# Design review: a minibinder for the Hymenobacter DUF4142 domain-containing protein

The target was the DUF4142 domain-containing protein from Hymenobacter.

Target sequence: MKSVHHRFPAAALVLALGAATLGGCSPASKPAADQPDGSAATTAGAPGAPVITHADLVTEHQKLEADHRIMQTADSVMEQDHRQALAAAQQAGIEKTPAFQALEKRHDALIQQHQAVIKRHDAVITRHAELEAKHEAGGVPEAQMRQDHDQMKAEDQQIQQEHQKLVADHASMMAEHKKMLADKK

Starting binder sequence: MIDYEGLPPEEDGEVLRELKRHPADDLYAALAFATQVYFRNKNGGDPELAREAAEFVFRIADEIRAERRAQ

Computed backbone of the complex, before any changes:
């Protein structure tokens, strides 16, 4: 059995230089080739105010899918961790202790919260795909596209924050469980 | 044992590299940390670090699944 003793540098607050980039938007003007008449074509061929292009929407959708795969992967493993923790507690003879039963109740509630967060994110991905389809079909005002996109980004960011807290809480609960097992040995 | 609660974001890279060199005994804590590093860095942080963290999440998940099948 090889154990790697790995000190976690808990006290090393490195005040490394945080480069805050004051990056602007990427002003990419796409030629508007499909509308020959003079409705609303105001920025053809010139840099202008930020416009949500189809390519932008595709890129943002890919980011949402990458985020979703990360969340799904973490959550599925944590559900398996829950089953292993129960089996380990049974093997150690602590599964009926009040301390373990309280931890198990918290763990089950946390798993349900993970599942709800994933479901909300899946709904964001679905709505984003619908937005892409409307954009490709044309006829949706730019202001409406931007509003819908910004709303989905804000919800995605909230979901990410909720997910990160749940992942952290789960790791803390597993550390508690590991200590319970160690104390019984 | 990894205690990532309260870790300053500027230390994410150093700690992630240490975990990659010396695999943790607690894969679930390592998974939680790698996931945290991904989300801290994907939007306006260090995009290379986010990419490394995502790769590490999938690798840790595979290791956990392989360990379960061996039970």
């Amino acid at each position: 059995m090889k154990s790697v003793h790995h000190r976690f540098p808990a006290a090393a607050l490195v005040l490394a230089l945080g480069a805050a980039t004051l990056g602007g938007c990427s002003p990419a003007s796409k030629p508007a080739a499909d509308q020959p008449d003079g409705s609303a074509a105001t920025t053809a061929g010139a840099p202008g105010a930020p416009v949500i292009t189809h390519a932008d929407l595709v890129t943002e959708h890919q980011k949402l899918e990458a985020d979703h795969r990360i969340m799904q992967t973490a959550d599925s493993v944590m559900e398996q961790d829950h089953r292993q923790a129960l089996a380990a507690a049974q093997q150690a003879g602590i599964e009926k202790t009040p301390a373990f039963q309280a931890l198990e109740k918290r763990h089950d509630a946390l798993i349900q919260q993970h599942q709800a967060v994933i479901k909300r994110h899946d709904a964001v991905i679905t709505r984003h795909a619908e937005l892409e389809a409307k954009h490709e079909a044309g006829g949706v005002p730019e202001a409406q596209m931007r509003q819908d996109h910004d709303q989905m980004k804000a919800e995605d960011q909230q979901i990410q924050q909720e997910h990160q807290k749940l992942v952290a809480d789960h790791a803390s609960m597993m550390a508690e469980h590991k200590k319970m097992l160690a104390d019984k040995k | 044992m990894i205690d990532y609660e309260g870790l300053p974001p500027e230390e994410d890279g150093e700690v992630l590299r240490e975990l990659k060199r010396h695999p943790a005994d607690d894969l679930y804590a390592a998974l939680a940390f790698a996931t945290q590093v991904y989300f801290r860095n994907k939007n306006g942080g260090d995009p290379e670090l986010a990419r490394e963290a995502a790769e590490f999440v999938f690798r840790i998940a595979d290791e956990i699944r392989a360990e379960r099948r061996a039970q």

Every structure and every effect on binding described here was a computed estimate, and none was measured.

## Target Asp67 and the binder's N-terminal region

The first mutant changed binder Tyr38 to Met. From the second helix, the tyrosine had hydrogen-bonded to target Asp67 and rested against both Asp67 and Ile70. Computationally, the mutant bound far less favorably than the starting binder, which remained the working design. No reliable placement on the target emerged. Methionine has neither a ring nor a hydroxyl, so it probably could not replace the tyrosine's combination of packing and hydrogen bonding.

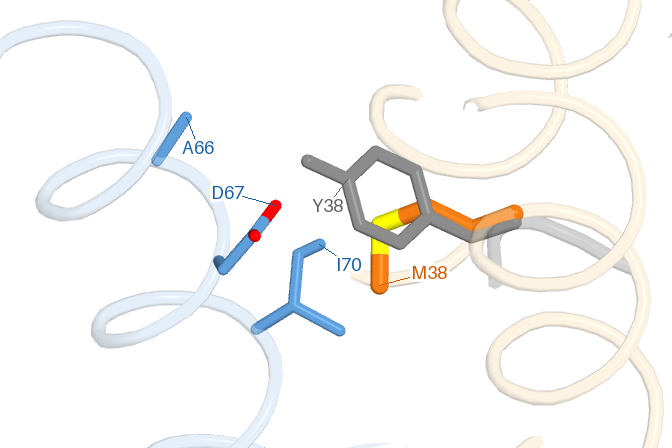
Tyr38 to Met laid onto the earlier pose, with the old side chain gray, the new one orange, and target Ala66, Asp67 and Ile70 blue. Dashes in these pictures mark polar contacts in a single prediction; the discussion ignores those that don't recur across predictions.

The swap of Tyr4 to Pro altered a binder loop residue that had no lasting contact with the target. This mutant showed essentially unchanged predicted binding and was not kept. The pose moved, but proline found no steady partner either, suggesting that the interface depended little on this side chain.

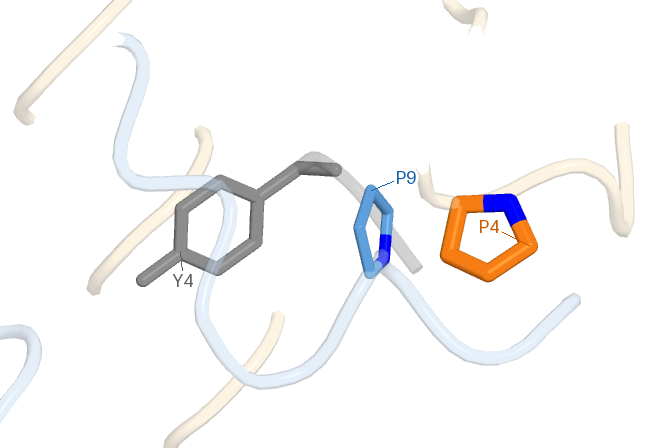
Tyr4 to Pro, with the old binder laid onto the new pose and target Pro9 drawn.

One mutant combined Ile2 to Val, Pro8 to Asp and Ala24 to Pro, all at binder loop positions without steady target contacts. It was predicted to roughly preserve affinity, and the working design stayed as it was. The pose shifted, and none of the new residues engaged the target. The loops appeared to tolerate the set, though the individual effects were not separated.

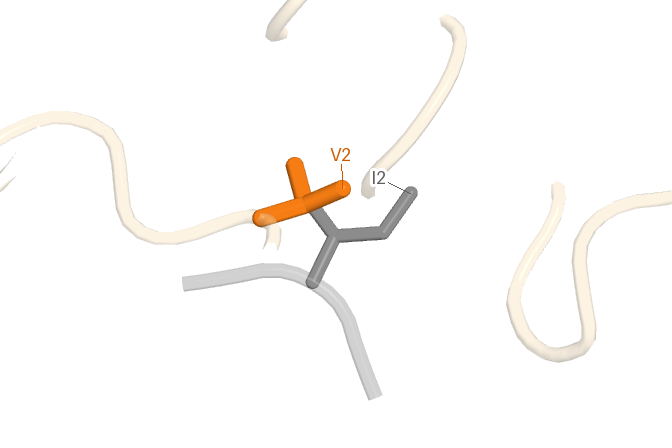
Ile2 to Val, with the old binder laid onto the new pose and no target residue near enough to draw.

In the binder's first helix, Glu10 to Asp shortened an acidic side chain that had no regular partner on the target. The prediction flagged the swap as about neutral for affinity, and it was left out. Despite a change in pose, Asp10 also made no lasting contact, so the length of this side chain probably mattered little.

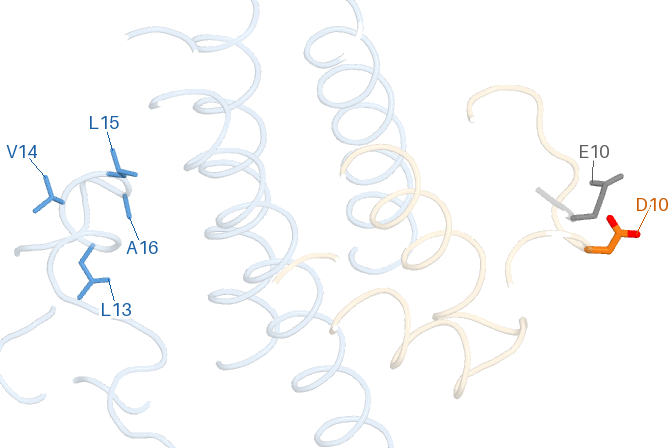
Glu10 to Asp, shown with target Leu13, Val14, Leu15 and Ala16.

Lys42 to Tyr replaced a binder loop residue that lay against target Asp67 and Gln160 and formed a salt bridge with Asp67. As modelled, this mutant associated with the target far less readily than the working design, and it was dropped. It had no dependable bound pose. The likely cost was the loss of a positive charge beside Asp67, although a poor fit of the bulky ring could also have contributed.

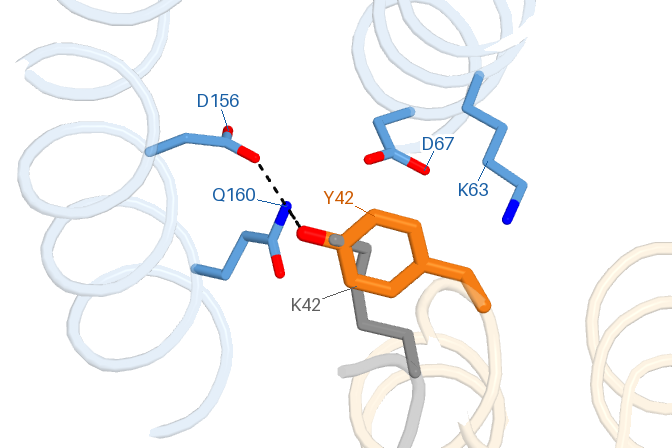
Lys42 to Tyr, shown with target Lys63, Asp67, Asp156 and Gln160.

## The binder's third helix

Phe58 to Tyr added a hydroxyl to a binder ring that sat against target Arg69, Ile70 and Thr73. In the computation, the binder carrying this swap bound more favorably, and it became the working design. Tyr58 kept Ile70 and Thr73 but let go of Arg69, and in the shifted pose binder Leu31 lost its contact with target Val77. No hydrogen bond from the new hydroxyl appeared, so the contacts did not explain the gain.

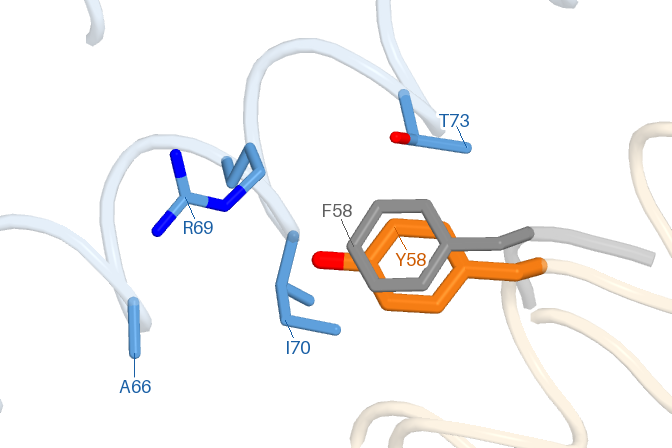
Phe58 to Tyr, shown with target Ala66, Arg69, Ile70 and Thr73.

At the same position, Tyr58 to Ile put a branched aliphatic side chain in place of the ring covering target Ile70 and Thr73. The mutant showed much poorer predicted binding, so Tyr58 stayed. Isoleucine only grazed target Arg69. As the pose moved, binder Leu31 traded target Ala74 for Val77 and binder Phe39 reached target His163, while binder Ala32 left target Val167 and binder Arg65 lost its hydrogen bond to target Ser76. Since both phenylalanine and tyrosine fared better, this site probably needed the reach and flat face of an aromatic ring.

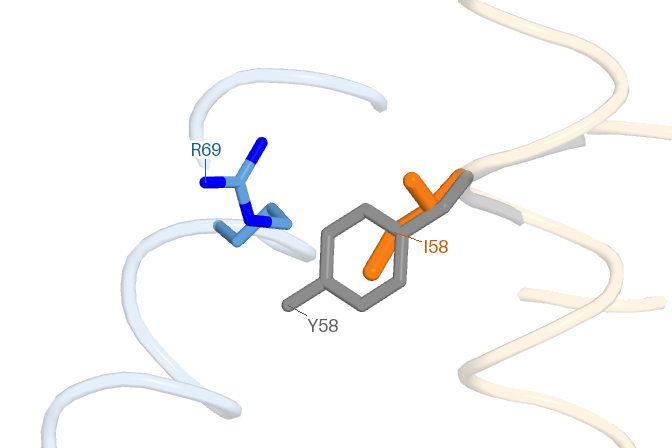
Tyr58 to Ile, with the old binder laid onto the new pose and target Arg69 drawn.

Farther along the helix, Arg68 to Gln removed the charge from a binder residue that touched target Gln80 and Gln84 and formed a salt bridge with Asp81. The swap was predicted to enhance affinity and was carried forward. Glutamine held on to Gln80 and Gln84 without the salt bridge. Binder Leu31 moved from target Ala74 to Val77, and binder Phe39 gained target His163. The salt bridge seemed dispensable, and the benefit may have come from how this particular design resettled on the target.

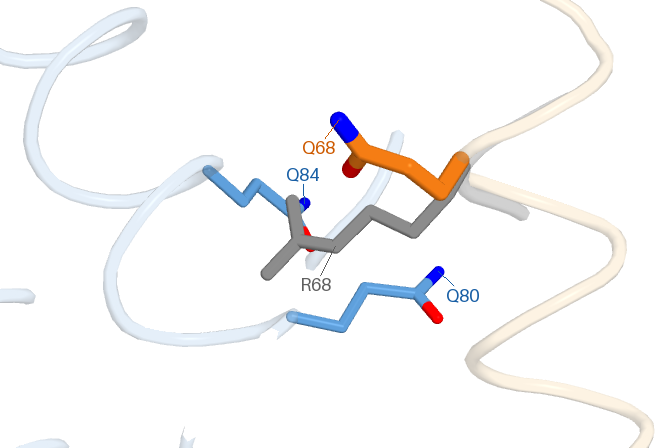
Arg68 to Gln, with the old binder laid onto the new pose and target Gln80 and Gln84 drawn.

## Outlying positions and the surroundings of target Ile70

Glu11 to Asp trimmed a residue in the binder's first helix that made no consistent target contact. The prediction pointed to a loss of affinity, and Glu11 was retained. Asp11 was likewise unengaged, but the pose changed and binder Phe39 came away from target His163. Aspartate generally favors helices less than glutamate does, which may have mattered here, although the same swap at position 10 had been about neutral.

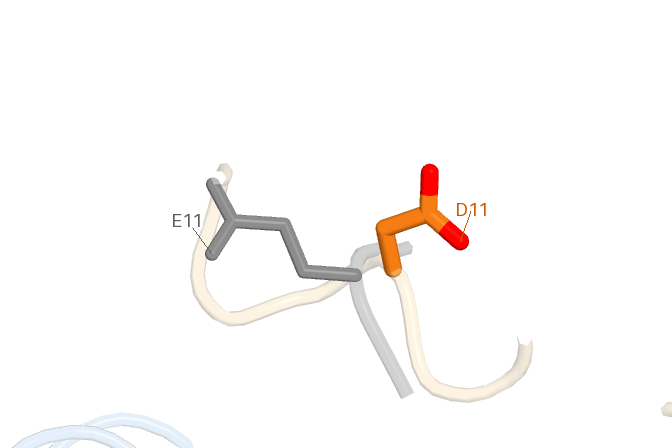
Glu11 to Asp, with the old binder laid onto the new pose and no target residue within drawing range.

Asp26 to Glu lengthened a loop residue just ahead of the binder's second helix, again one with no steady target partner. The modelled complex formed less readily than with the working design, and the swap was discarded. Glu26 made no lasting contact itself. Binder Leu31 gained target Ala74 and binder Lys42 gained a salt bridge to target Asp156, but binder Thr35 lost a hydrogen bond to target Gln164 and binder Phe39 lost target His163. Aspartate often caps the start of a helix, so an indirect effect on the fold was plausible.

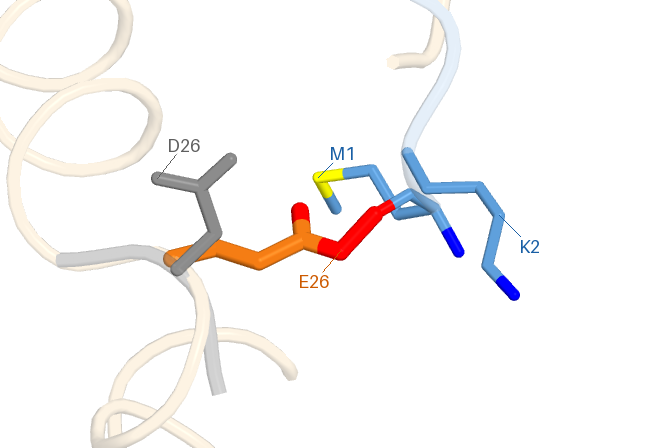
Asp26 to Glu, with the old binder laid onto the new pose and target Met1 and Lys2 drawn.

Tyr38 to Phe removed only the hydroxyl from a binder residue that hydrogen-bonded to the side chain and backbone of target Asp67 and lay against Asp67 and Ile70. Computationally, this mutant bound much less favorably than the working design and was rejected. The ring still met Ile70 and now touched target Ala66, but its hold on Asp67 was gone. In the altered pose, binder Tyr28 also lost target Val77, and binder Phe39 lost target Met71. Together with the methionine result, this suggested that hydrophobic bulk was not enough and that the hydroxyl anchored the binder to Asp67.

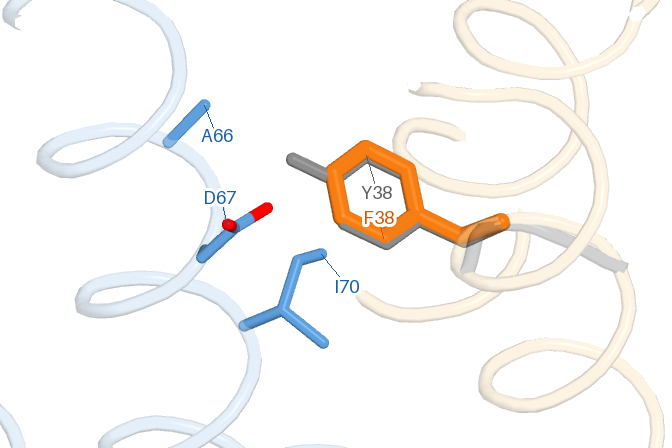
Tyr38 to Phe, with the old binder laid onto the new pose and target Ala66, Asp67 and Ile70 drawn.

Ala54 to Leu enlarged a residue of the binder's third helix that only brushed target Ile70. The mutant showed far poorer predicted binding, and alanine was kept. No trustworthy pose was found. Leucine may have overfilled the space around Ile70, which binder Tyr38 and Tyr58 already shared, or disturbed the packing of the binder's own helices.

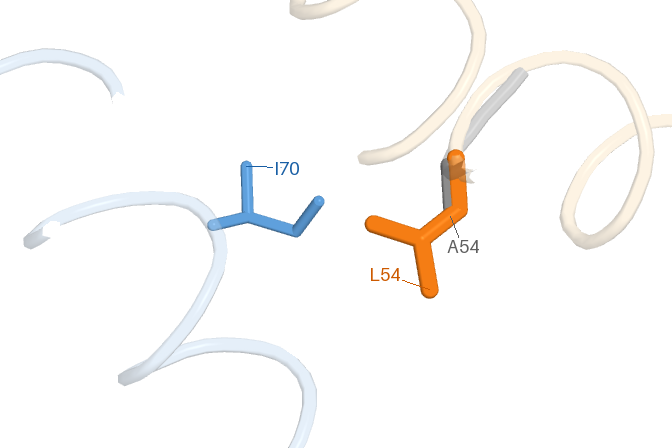
Ala54 to Leu laid onto the earlier pose, with target Ile70 drawn.

Leu27 to Ile moved the branch point of a side chain in the binder's second helix that had no persistent target contact. It was predicted to lower affinity and was not adopted. Ile27 made no steady contact either, while the shifted pose gave binder Lys42 a salt bridge to target Asp156. The contacts did not account for the loss, and as with Asp26 to Glu, an added salt bridge was no guarantee of improvement.

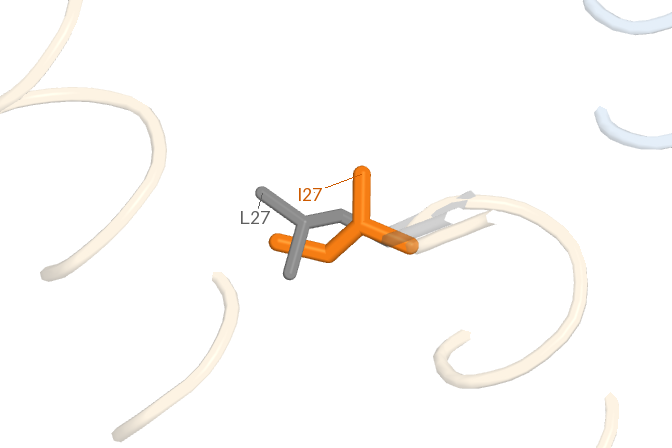
Leu27 to Ile, with the old binder laid onto the new pose and no target residue close enough to show.

## Along the second and third helices

Gln36 to Arg placed a positive charge in the binder's second helix, where glutamine had only skimmed target Gln164. The prediction flagged a gain in affinity, and the swap entered the working design. Arginine touched Gln164 just as lightly. With the change in pose, binder Tyr28 and Leu31 lost target Val77, and binder Thr35 lost its hydrogen bond to Gln164. These contacts offered no reason for the gain, though longer-range electrostatics or a steadier helix may have played a part.

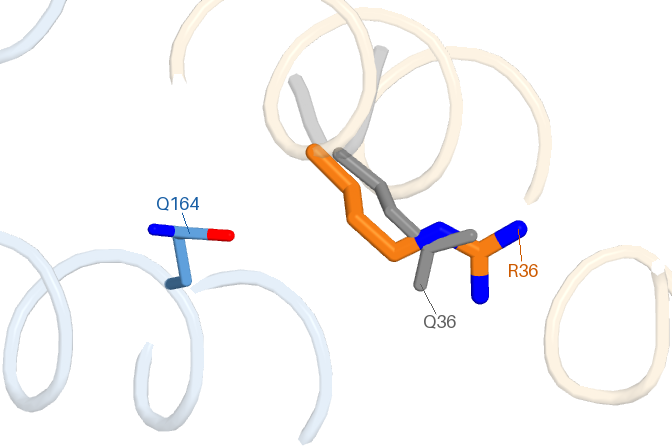
Gln36 to Arg, with the old binder laid onto the new pose and target Gln164 drawn.

Another mutant combined Leu31 to Phe and Thr35 to Ile in the binder's second helix with Phe56 to Leu in the third. Leu31 had made only glancing contact with target Val77 and Val167, as had Thr35 with target His163, Gln164 and Val167, while Phe56 had no steady partner. In the model, this mutant associated more readily than the working design, and all three swaps were kept. In the new pose, Phe31 lay across target Thr73, Ala74 and Val77, Ile35 pressed against target Ile70 and Val167, and Leu56 remained unengaged. The new side chains at 31 and 35 probably filled the largely nonpolar surface between the target's helices more fully, but no swap was tested alone, so none could be given the credit.

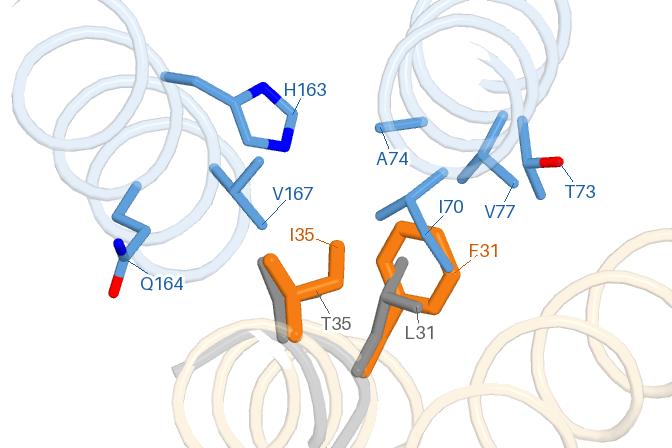
Thr35 to Ile and Leu31 to Phe, shown with target Ile70, Thr73, Ala74, Val77, His163, Gln164 and Val167.

Gln68 to Arg restored the binder's original residue where glutamine now touched target Gln80 and Gln84 and hydrogen-bonded to Asp81. Computationally, the mutant bound comparably to the working design, and Gln68 stayed. The pose shifted, and arginine formed a salt bridge with Asp81 and kept Gln84 but not Gln80. Either polar side chain apparently suited this patch, so glutamine's earlier advantage probably depended on the rest of the design.

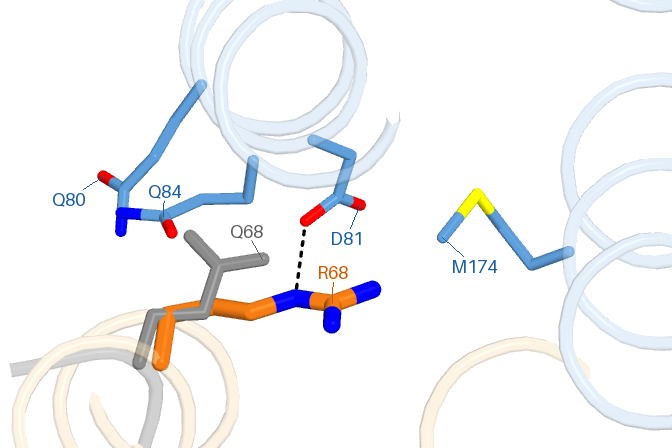
Gln68 to Arg, shown with target Gln80, Asp81, Gln84 and Met174.

## The whole interface

The best design overall carried Leu31 to Phe, Thr35 to Ile, Gln36 to Arg, Phe56 to Leu, Phe58 to Tyr and Arg68 to Gln. It was predicted to bind far better than the starting binder, and its interface was modelled with confidence.

Final binder sequence: MIDYEGLPPEEDGEVLRELKRHPADDLYAAFAFAIRVYFRNKNGGDPELAREAAELVYRIADEIRAEQRAQ

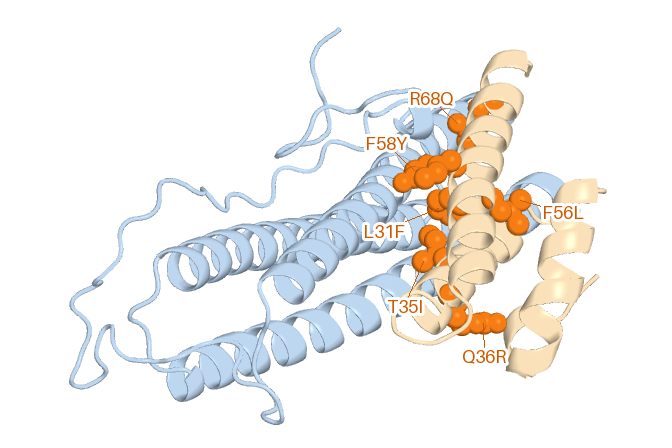
The whole final complex, with the target pale blue, the binder pale orange, and the side chains that differ from the start as orange spheres.

Above all, the predictions favored a binder that met target Asp67 with a tyrosine hydroxyl at position 38 and a positively charged lysine at 42. They also favored an aromatic ring at 58, preferably tyrosine, over target Ile70 and Thr73. Larger hydrophobic residues at 31 and 35 were favored as a set with Leu56, and arginine was preferred at 36 for unclear reasons. Position 68 accepted either glutamine or arginine beside target Asp81 and Gln84 in the final design.

Several other binder residues carried the modelled interface but were never varied. Tyr28 hydrogen-bonded to target Asp81 and lay against His170, Ala171 and Met174, while Phe39 spanned target Asp67, Met71, Gln160, His163 and Gln164. Binder Ala32, Val57 and Ile64 covered target Val167, Ile70 and Val77 respectively, and binder Arg65 and Gln71 hydrogen-bonded to target Ser76 and Gln84.

The predictions weighed most heavily against removing the polar partners of target Asp67, replacing the ring at binder position 58 with isoleucine, or enlarging binder Ala54 to leucine. They also disfavored conservative swaps at binder Glu11, Asp26 and Leu27, so a residue without target contacts was not necessarily free to change.